The target was a DUF6291 domain-containing protein from Ruminococcus, possibly a single domain of it: MKKPKGFFTYFHHSAMINHLTDEQAGRLYKALLRYGDEEIETDFEDDRTCALAFIVLKGEVDLNFERYAEACENRSKAAKEREAKKRKICKKA

The starting design was a 66-residue minibinder: SEAERQRAKRFVRRLIRIQMQREREVKQAIIDLGLGPDERRKLMSLVDQIASQGIKELREELRALN

Backbone model:
């Protein structure tokens, strides 16, 4: 099963990211990559702010993946439809 | 085709439902942190900013499919 090679980070996330220290932002970025690549959720322990930011941005990763899956399904359906029409033409000929 | 357009509309509507439910869950998580009113208000505003932009874009996509 194919999955996307990454996820988008959007400019309107900047206010939330700028609320974090550089160390928090670094840990968050690594956590998001691990989540997207390995489906592992990082435990931020007592860092409640970083845990909240992870929940929000993890949700954005999930939406990115939903769009990718929909695009793949649409391409697969289009390919199946072309093949089915091709078989019908050959059968009638 | 009309079938492809209706499938796309259902998909975008599903994304809107997902985003709205996520926003509710995140806001409840902020409440559960037990923060002071100033910090809670700030975090709620940041979450609203992200969710509002995402939902706005999805609604524009839905209108473009009509």

The binder laid two helices across a helical surface of the target. Its first helix ran from a charged patch around target Glu66, Arg67 and Glu70 to a hydrophobic stretch at target Val56 and Leu52. After a loop, the second helix returned past target His19, Met16, Ala15 and His12. All structures and changes in binding described here were computed predictions, not measurements.

## Candidate 1: position 14

Binder Arg14, which formed a salt bridge from the first helix to target Glu66, was changed to Glu. Predicted binding was weaker than for the starting design, and the candidate could not be placed reliably on the target. The charge reversal probably turned an attraction into a repulsion.

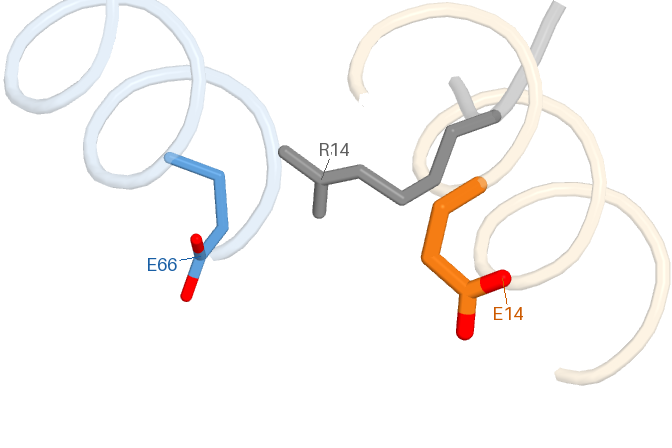
Arg14 to Glu beside target Glu66, with the old side chain in gray, the new one in orange and the target in blue. Each close-up shows one of several predicted models, with close polar atoms joined by dashes; some don't hold up in repeat predictions, and the text doesn't count them.

## Candidate 2: positions 46 and 61

Two substitutions were made in the second helix, Leu46 to Lys and Glu61 to Asp. The leucine had rested against target Ala15, Met16 and His19, while the glutamate paired with target Arg67. The modelled interaction became weaker, with no dependable binding arrangement. Lysine may have brought charge into a largely nonpolar contact, or the shorter aspartate may have fallen short of its partner.

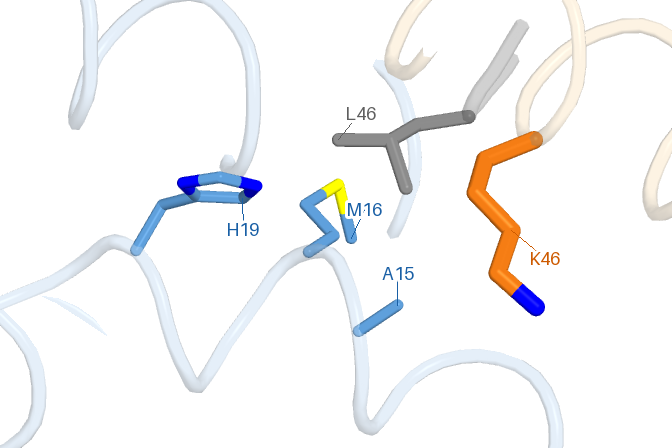
Leu46 to Lys beside target Ala15, Met16 and His19.

## Candidate 3: position 39

Glu39 to Thr replaced a second-helix residue that hydrogen-bonded to target His19. The substitution was predicted to be damaging, and the binder's position became uncertain. Threonine can form hydrogen bonds, but it was probably too short to reach this histidine.

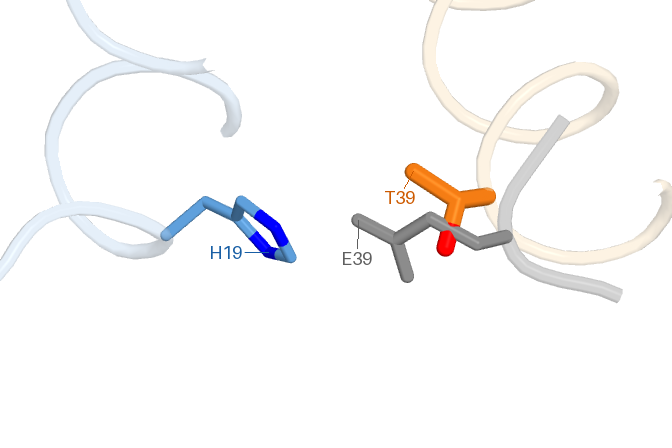
Glu39 to Thr beside target His19.

## Candidate 4: position 53

Further along the second helix, Gln53 lay against target His12 and was changed to Met. Predicted binding was about the same, so the substitution was not kept. Methionine met the same histidine, suggesting that a flexible side chain of similar length could serve without the amide.

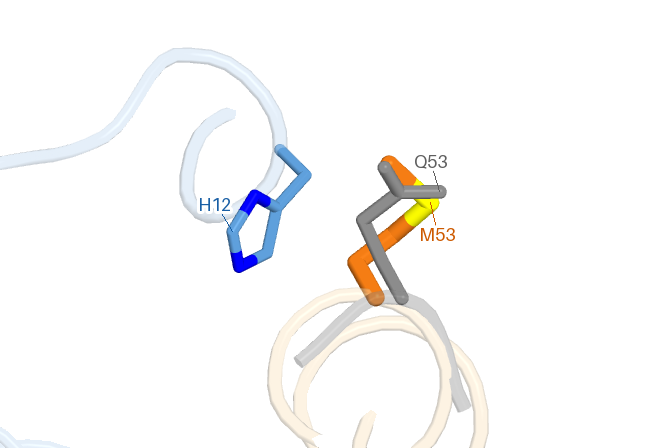
Gln53 to Met next to target His12.

## Candidate 5: positions 15 and 43

Leu15 to Val was combined with Leu43 to Phe. From the first helix, Leu15 had contacted target Glu66 and Arg67; from the second, Leu43 had contacted target Leu52. Together they weakened the modelled interaction and left no well-defined complex. Valine is shorter and less suited to helices, and phenylalanine might have crowded its neighbours, but their effects could not be separated.

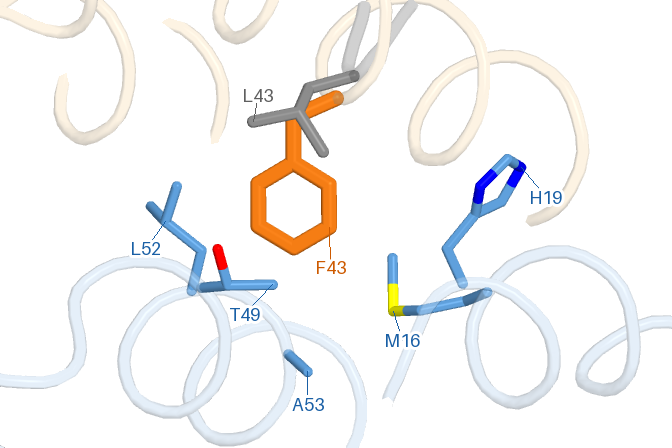
Leu43 to Phe among target Met16, His19, Thr49, Leu52 and Ala53.

## Candidate 6: position 49

Gln49 to Arg altered a second-helix residue that only grazed target Ala15. Predicted binding weakened, and no reliable placement emerged. So marginal a contact did not explain the loss. The starting design remained the current lead.

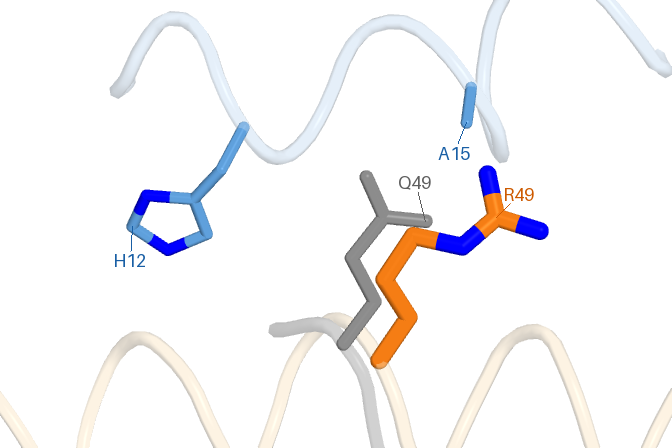
Gln49 to Arg near target His12 and Ala15.

## Candidate 7: position 35

Leu35, in the loop between the binder's helices, had no consistent contact with the target and was changed to Phe. The modelled interaction became much stronger, and this candidate became the current lead.

Phe35 settled against target Arg48, Thr49 and Leu52. Nearby, binder Leu33 gained contacts with target Ala51 and Leu52, and further away binder Arg22 hydrogen-bonded to the backbone of target Gly59. Binder Ile18, Lys42 and Ile50 lost some packing. The larger ring probably reached a surface that leucine could not cover steadily, extending the hydrophobic interface into the loop.

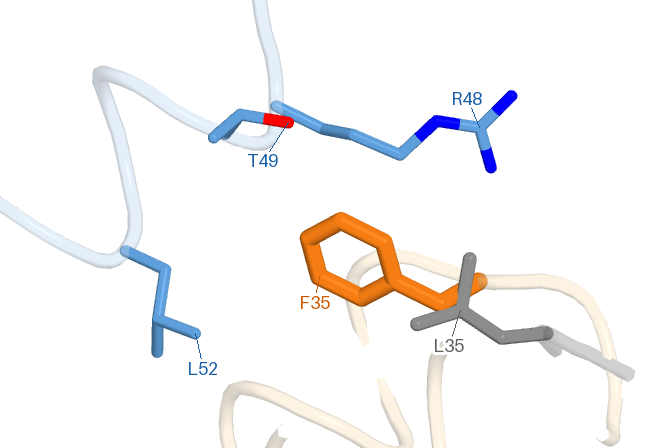
Leu35 to Phe beside target Arg48, Thr49 and Leu52.

## Candidate 8: positions 26 and 46

With Phe35 in place, Val26 to Gln was paired with Leu46 to Ile. Val26, in the first helix, had touched target Val56, while Leu46 now lay against target Ala15 and Met16. The pair was predicted to be advantageous, and both substitutions passed into the current lead.

Gln26 kept the contact with Val56. Ile46 retained both partners and added target His19, which binder Lys42 also regained and binder Leu43 lost. Isoleucine may have fitted this patch better, and glutamine generally favors helices more than valine does, but neither was tested alone.

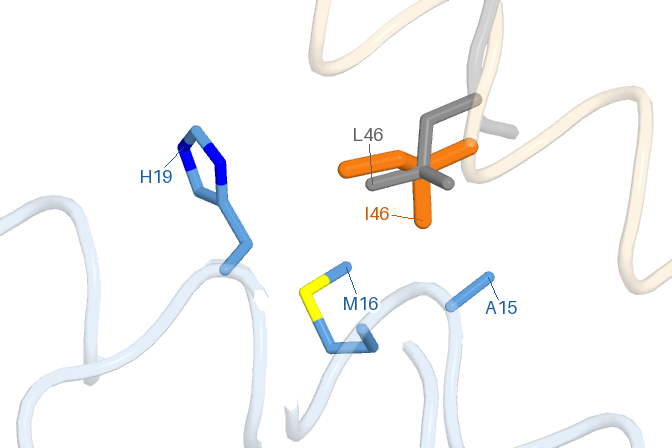
Leu46 to Ile with target Ala15, Met16 and His19.

## Candidate 9: positions 20 and 22

Met20 to Lys and Arg22 to Gln both fell in the first helix. Met20 had no lasting target contact, whereas Arg22 lay against target Gly59 and hydrogen-bonded to its backbone. The pair was predicted to be tolerated, without gain, and was not carried forward. Lys20 stayed off the interface and Gln22 preserved both interactions with Gly59, plausibly because a neutral amide can also bond to backbone.

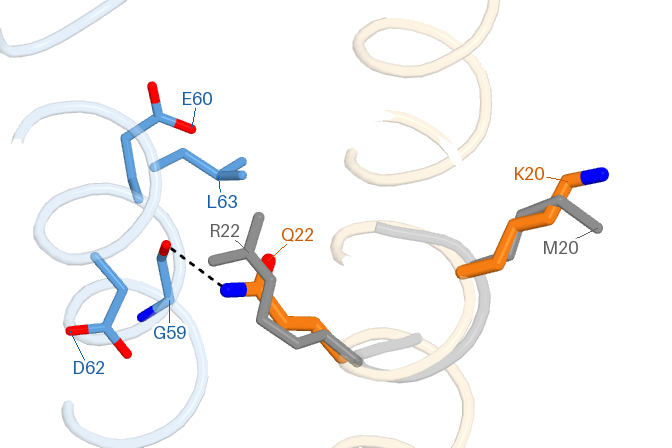
Arg22 to Gln and Met20 to Lys, shown with target Gly59, Glu60, Asp62 and Leu63.

## Candidate 10: positions 22 and 49

Arg22 to Gln, opposite target Gly59, was next combined with Gln49 to Glu, at the fringe of target Ala15. Predicted binding hardly changed, and the current lead stood. Gln22 again held the backbone hydrogen bond, while Glu49 made no persistent contact. Position 49 thus accepted glutamate where arginine had been predicted to be damaging, although the different backgrounds prevented a clean comparison of charge.

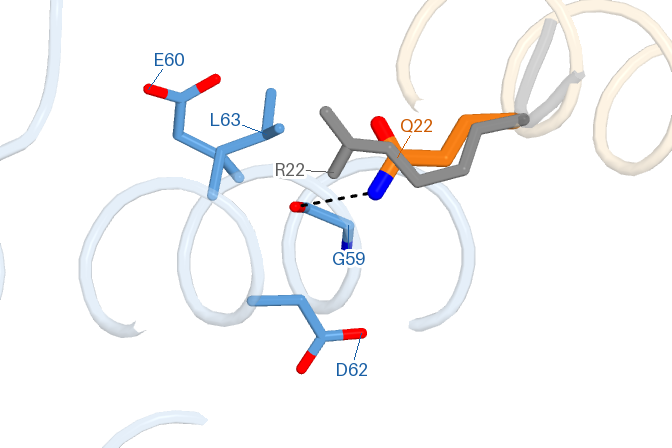
Arg22 to Gln near target Gly59, Glu60, Asp62 and Leu63.

## Candidate 11: position 57

Glu57, a second-helix residue that brushed target His12, was changed to Asn. The modelled interaction stayed about level, and the substitution was set aside. Asparagine touched the histidine just as lightly, suggesting that little depended on the charge here.

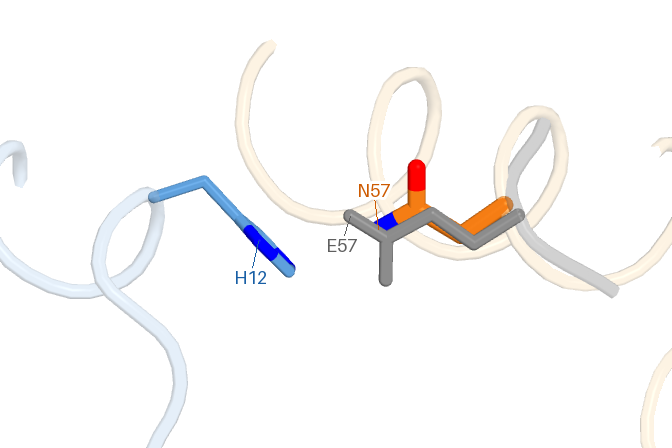
Glu57 to Asn near target His12.

## Candidate 12: positions 19 and 39

This candidate carried Gln19 to Phe in the first helix and Glu39 to Thr in the second. In the current lead, Gln19 made only glancing contact with target Glu60, and Glu39 hydrogen-bonded to target His19. Predicted binding was weaker.

Phe19 leaned on target Leu63, and binder Arg22 gained a salt bridge to target Glu60. However, Thr39 scarcely reached target His19, and binder Ile46 lost contact with it. Because Glu39 to Thr had been unfavorable alone, a looser hold on the histidine was the likelier cause, though Phe19 may have contributed.

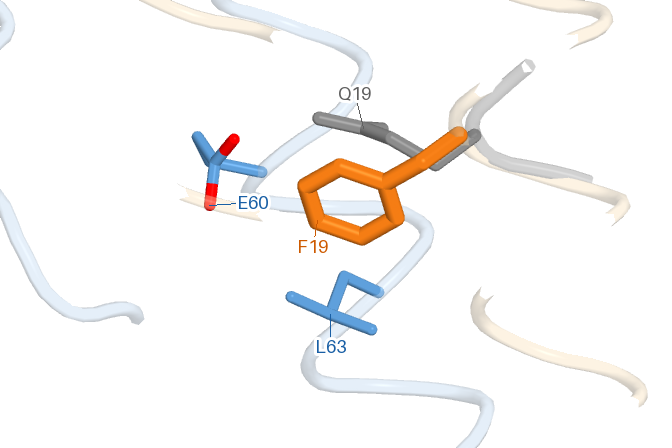
Gln19 to Phe beside target Glu60 and Leu63.

## Candidate 13: positions 22 and 26

Arg22 to Asp and Gln26 to Trp changed successive turns of the first helix, which had contacted target Gly59 and Val56, respectively. Predicted binding remained similar, and neither was retained. Asp22 lost the backbone hydrogen bond and only skimmed Gly59, while Trp26 still covered Val56. Either that bond mattered little or the tryptophan compensated for it.

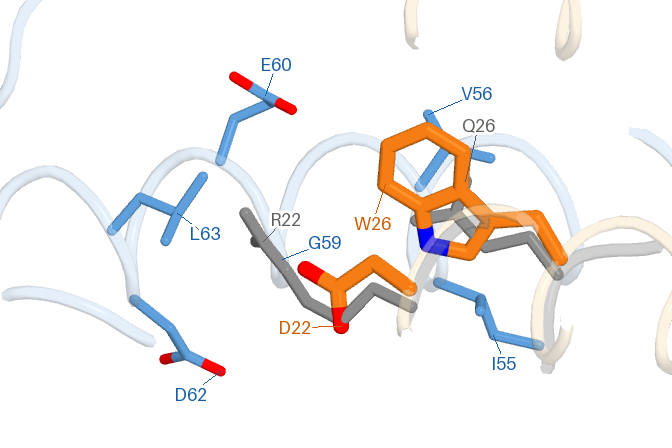
Gln26 to Trp and Arg22 to Asp, with target residues including Ile55, Val56, Gly59 and Asp62.

## Candidate 14: positions 22 and 39

Two charges were reversed by Arg22 to Glu and Glu39 to Arg. The old residues had hydrogen-bonded to the backbone of target Gly59 and to target His19, respectively. The modelled interaction became far weaker, and no trustworthy complex was obtained.

Glu22 might have been repelled by target Glu60 and Asp62, yet aspartate had been tolerated at this position alongside Trp26. Losing Glu39 fitted the earlier results better, although the pair could not establish which substitution was responsible.

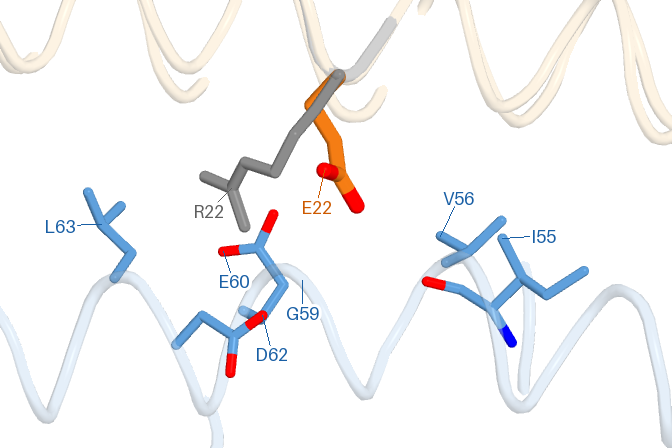
Arg22 to Glu, overlaid on the earlier design's pose, with target residues including Gly59, Glu60, Asp62 and Leu63.

## Candidate 15: position 11

Phe11 to Glu removed a first-helix ring that lay across target Glu66, Arg67 and Glu70. The substitution was predicted to be tolerated but did not displace the current lead. Glu11 still touched Glu70, bringing like charges together, and binder Arg7 lost its hydrogen bond to target Asn74. These contacts did not explain why predicted binding held up.

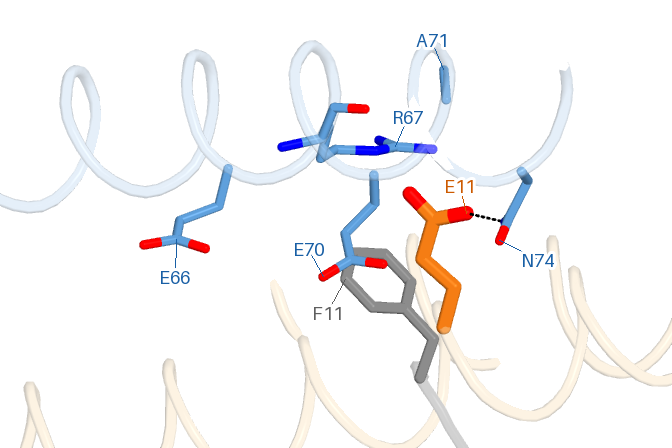
Phe11 to Glu among target Glu66, Arg67, Glu70, Ala71 and Asn74.

## Candidate 16: position 4

Near the binder's amino terminus, Glu4 sat close to the similarly charged target Glu81 and was changed to Gln. The modelled interaction was essentially unchanged, and the current lead was kept. Gln4 made only faint contact with Glu81. Any repulsion at this edge was probably too mild for its removal to matter.

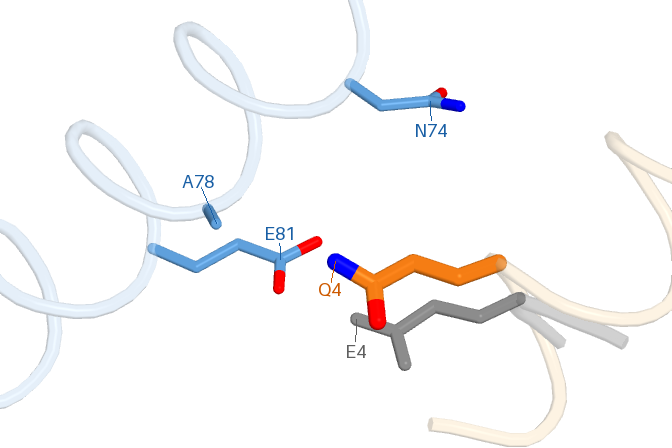
Glu4 to Gln near target Asn74, Ala78 and Glu81.

## Candidate 17: position 58

Leu58 to Lys replaced a second-helix residue in slight contact with target Arg67. Predicted binding was stronger, and the substitution joined the current lead.

Lys58 placed a positive charge near Arg67, so its own contact did not explain the gain. Elsewhere, binder Gln19 gained packing with target Leu63 and binder Ile50 with target His13 and Glu60, while binder Arg7 lost packing with target Lys77. A small shift in seating was possible, although most of these changes had also appeared in neutral candidates.

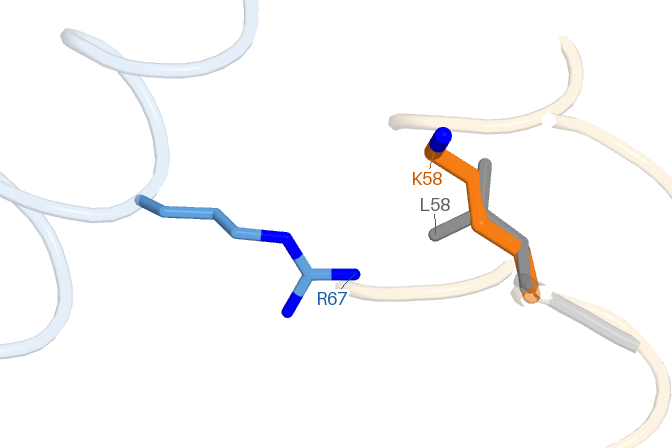
Leu58 to Lys beside target Arg67.

## The best design and its interface

Candidate 17 was the best overall, with far stronger predicted binding than the start. It carried Val26 to Gln, Leu35 to Phe, Leu46 to Ile and Leu58 to Lys: SEAERQRAKRFVRRLIRIQMQREREQKQAIIDLGFGPDERRKLMSIVDQIASQGIKEKREELRALN

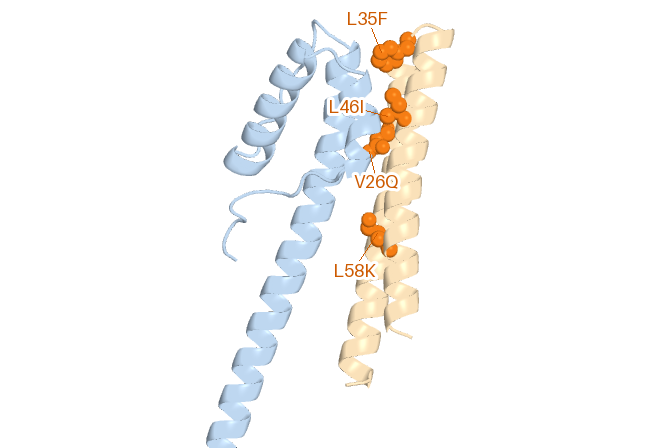
The final complex, with the target in pale blue, the binder in pale orange and side chains that differ from the start as orange spheres.

The predictions most clearly favored an aromatic ring at binder position 35, against target Arg48, Thr49 and Leu52, where binder Ile30, Leu33 and Leu43 also supplied hydrophobic packing. They favored keeping two polar anchors, binder Arg14 for target Glu66 and binder Glu39 for target His19. Nonpolar Ile46, facing target Ala15, Met16 and His19, was favored jointly with Gln26, and Lys58 was favored for reasons that remained unclear.

Binder positions 4, 11, 20, 53 and 57 accepted the substitutions tried, and position 22 accepted Gln or Asp in combinations. The predictions argued against an acid at 14, Arg at 49 and replacing Glu39. With less certainty, because the evidence came from pairs, they also argued against Lys46 with Asp61 and against resizing the leucines at 15 and 43.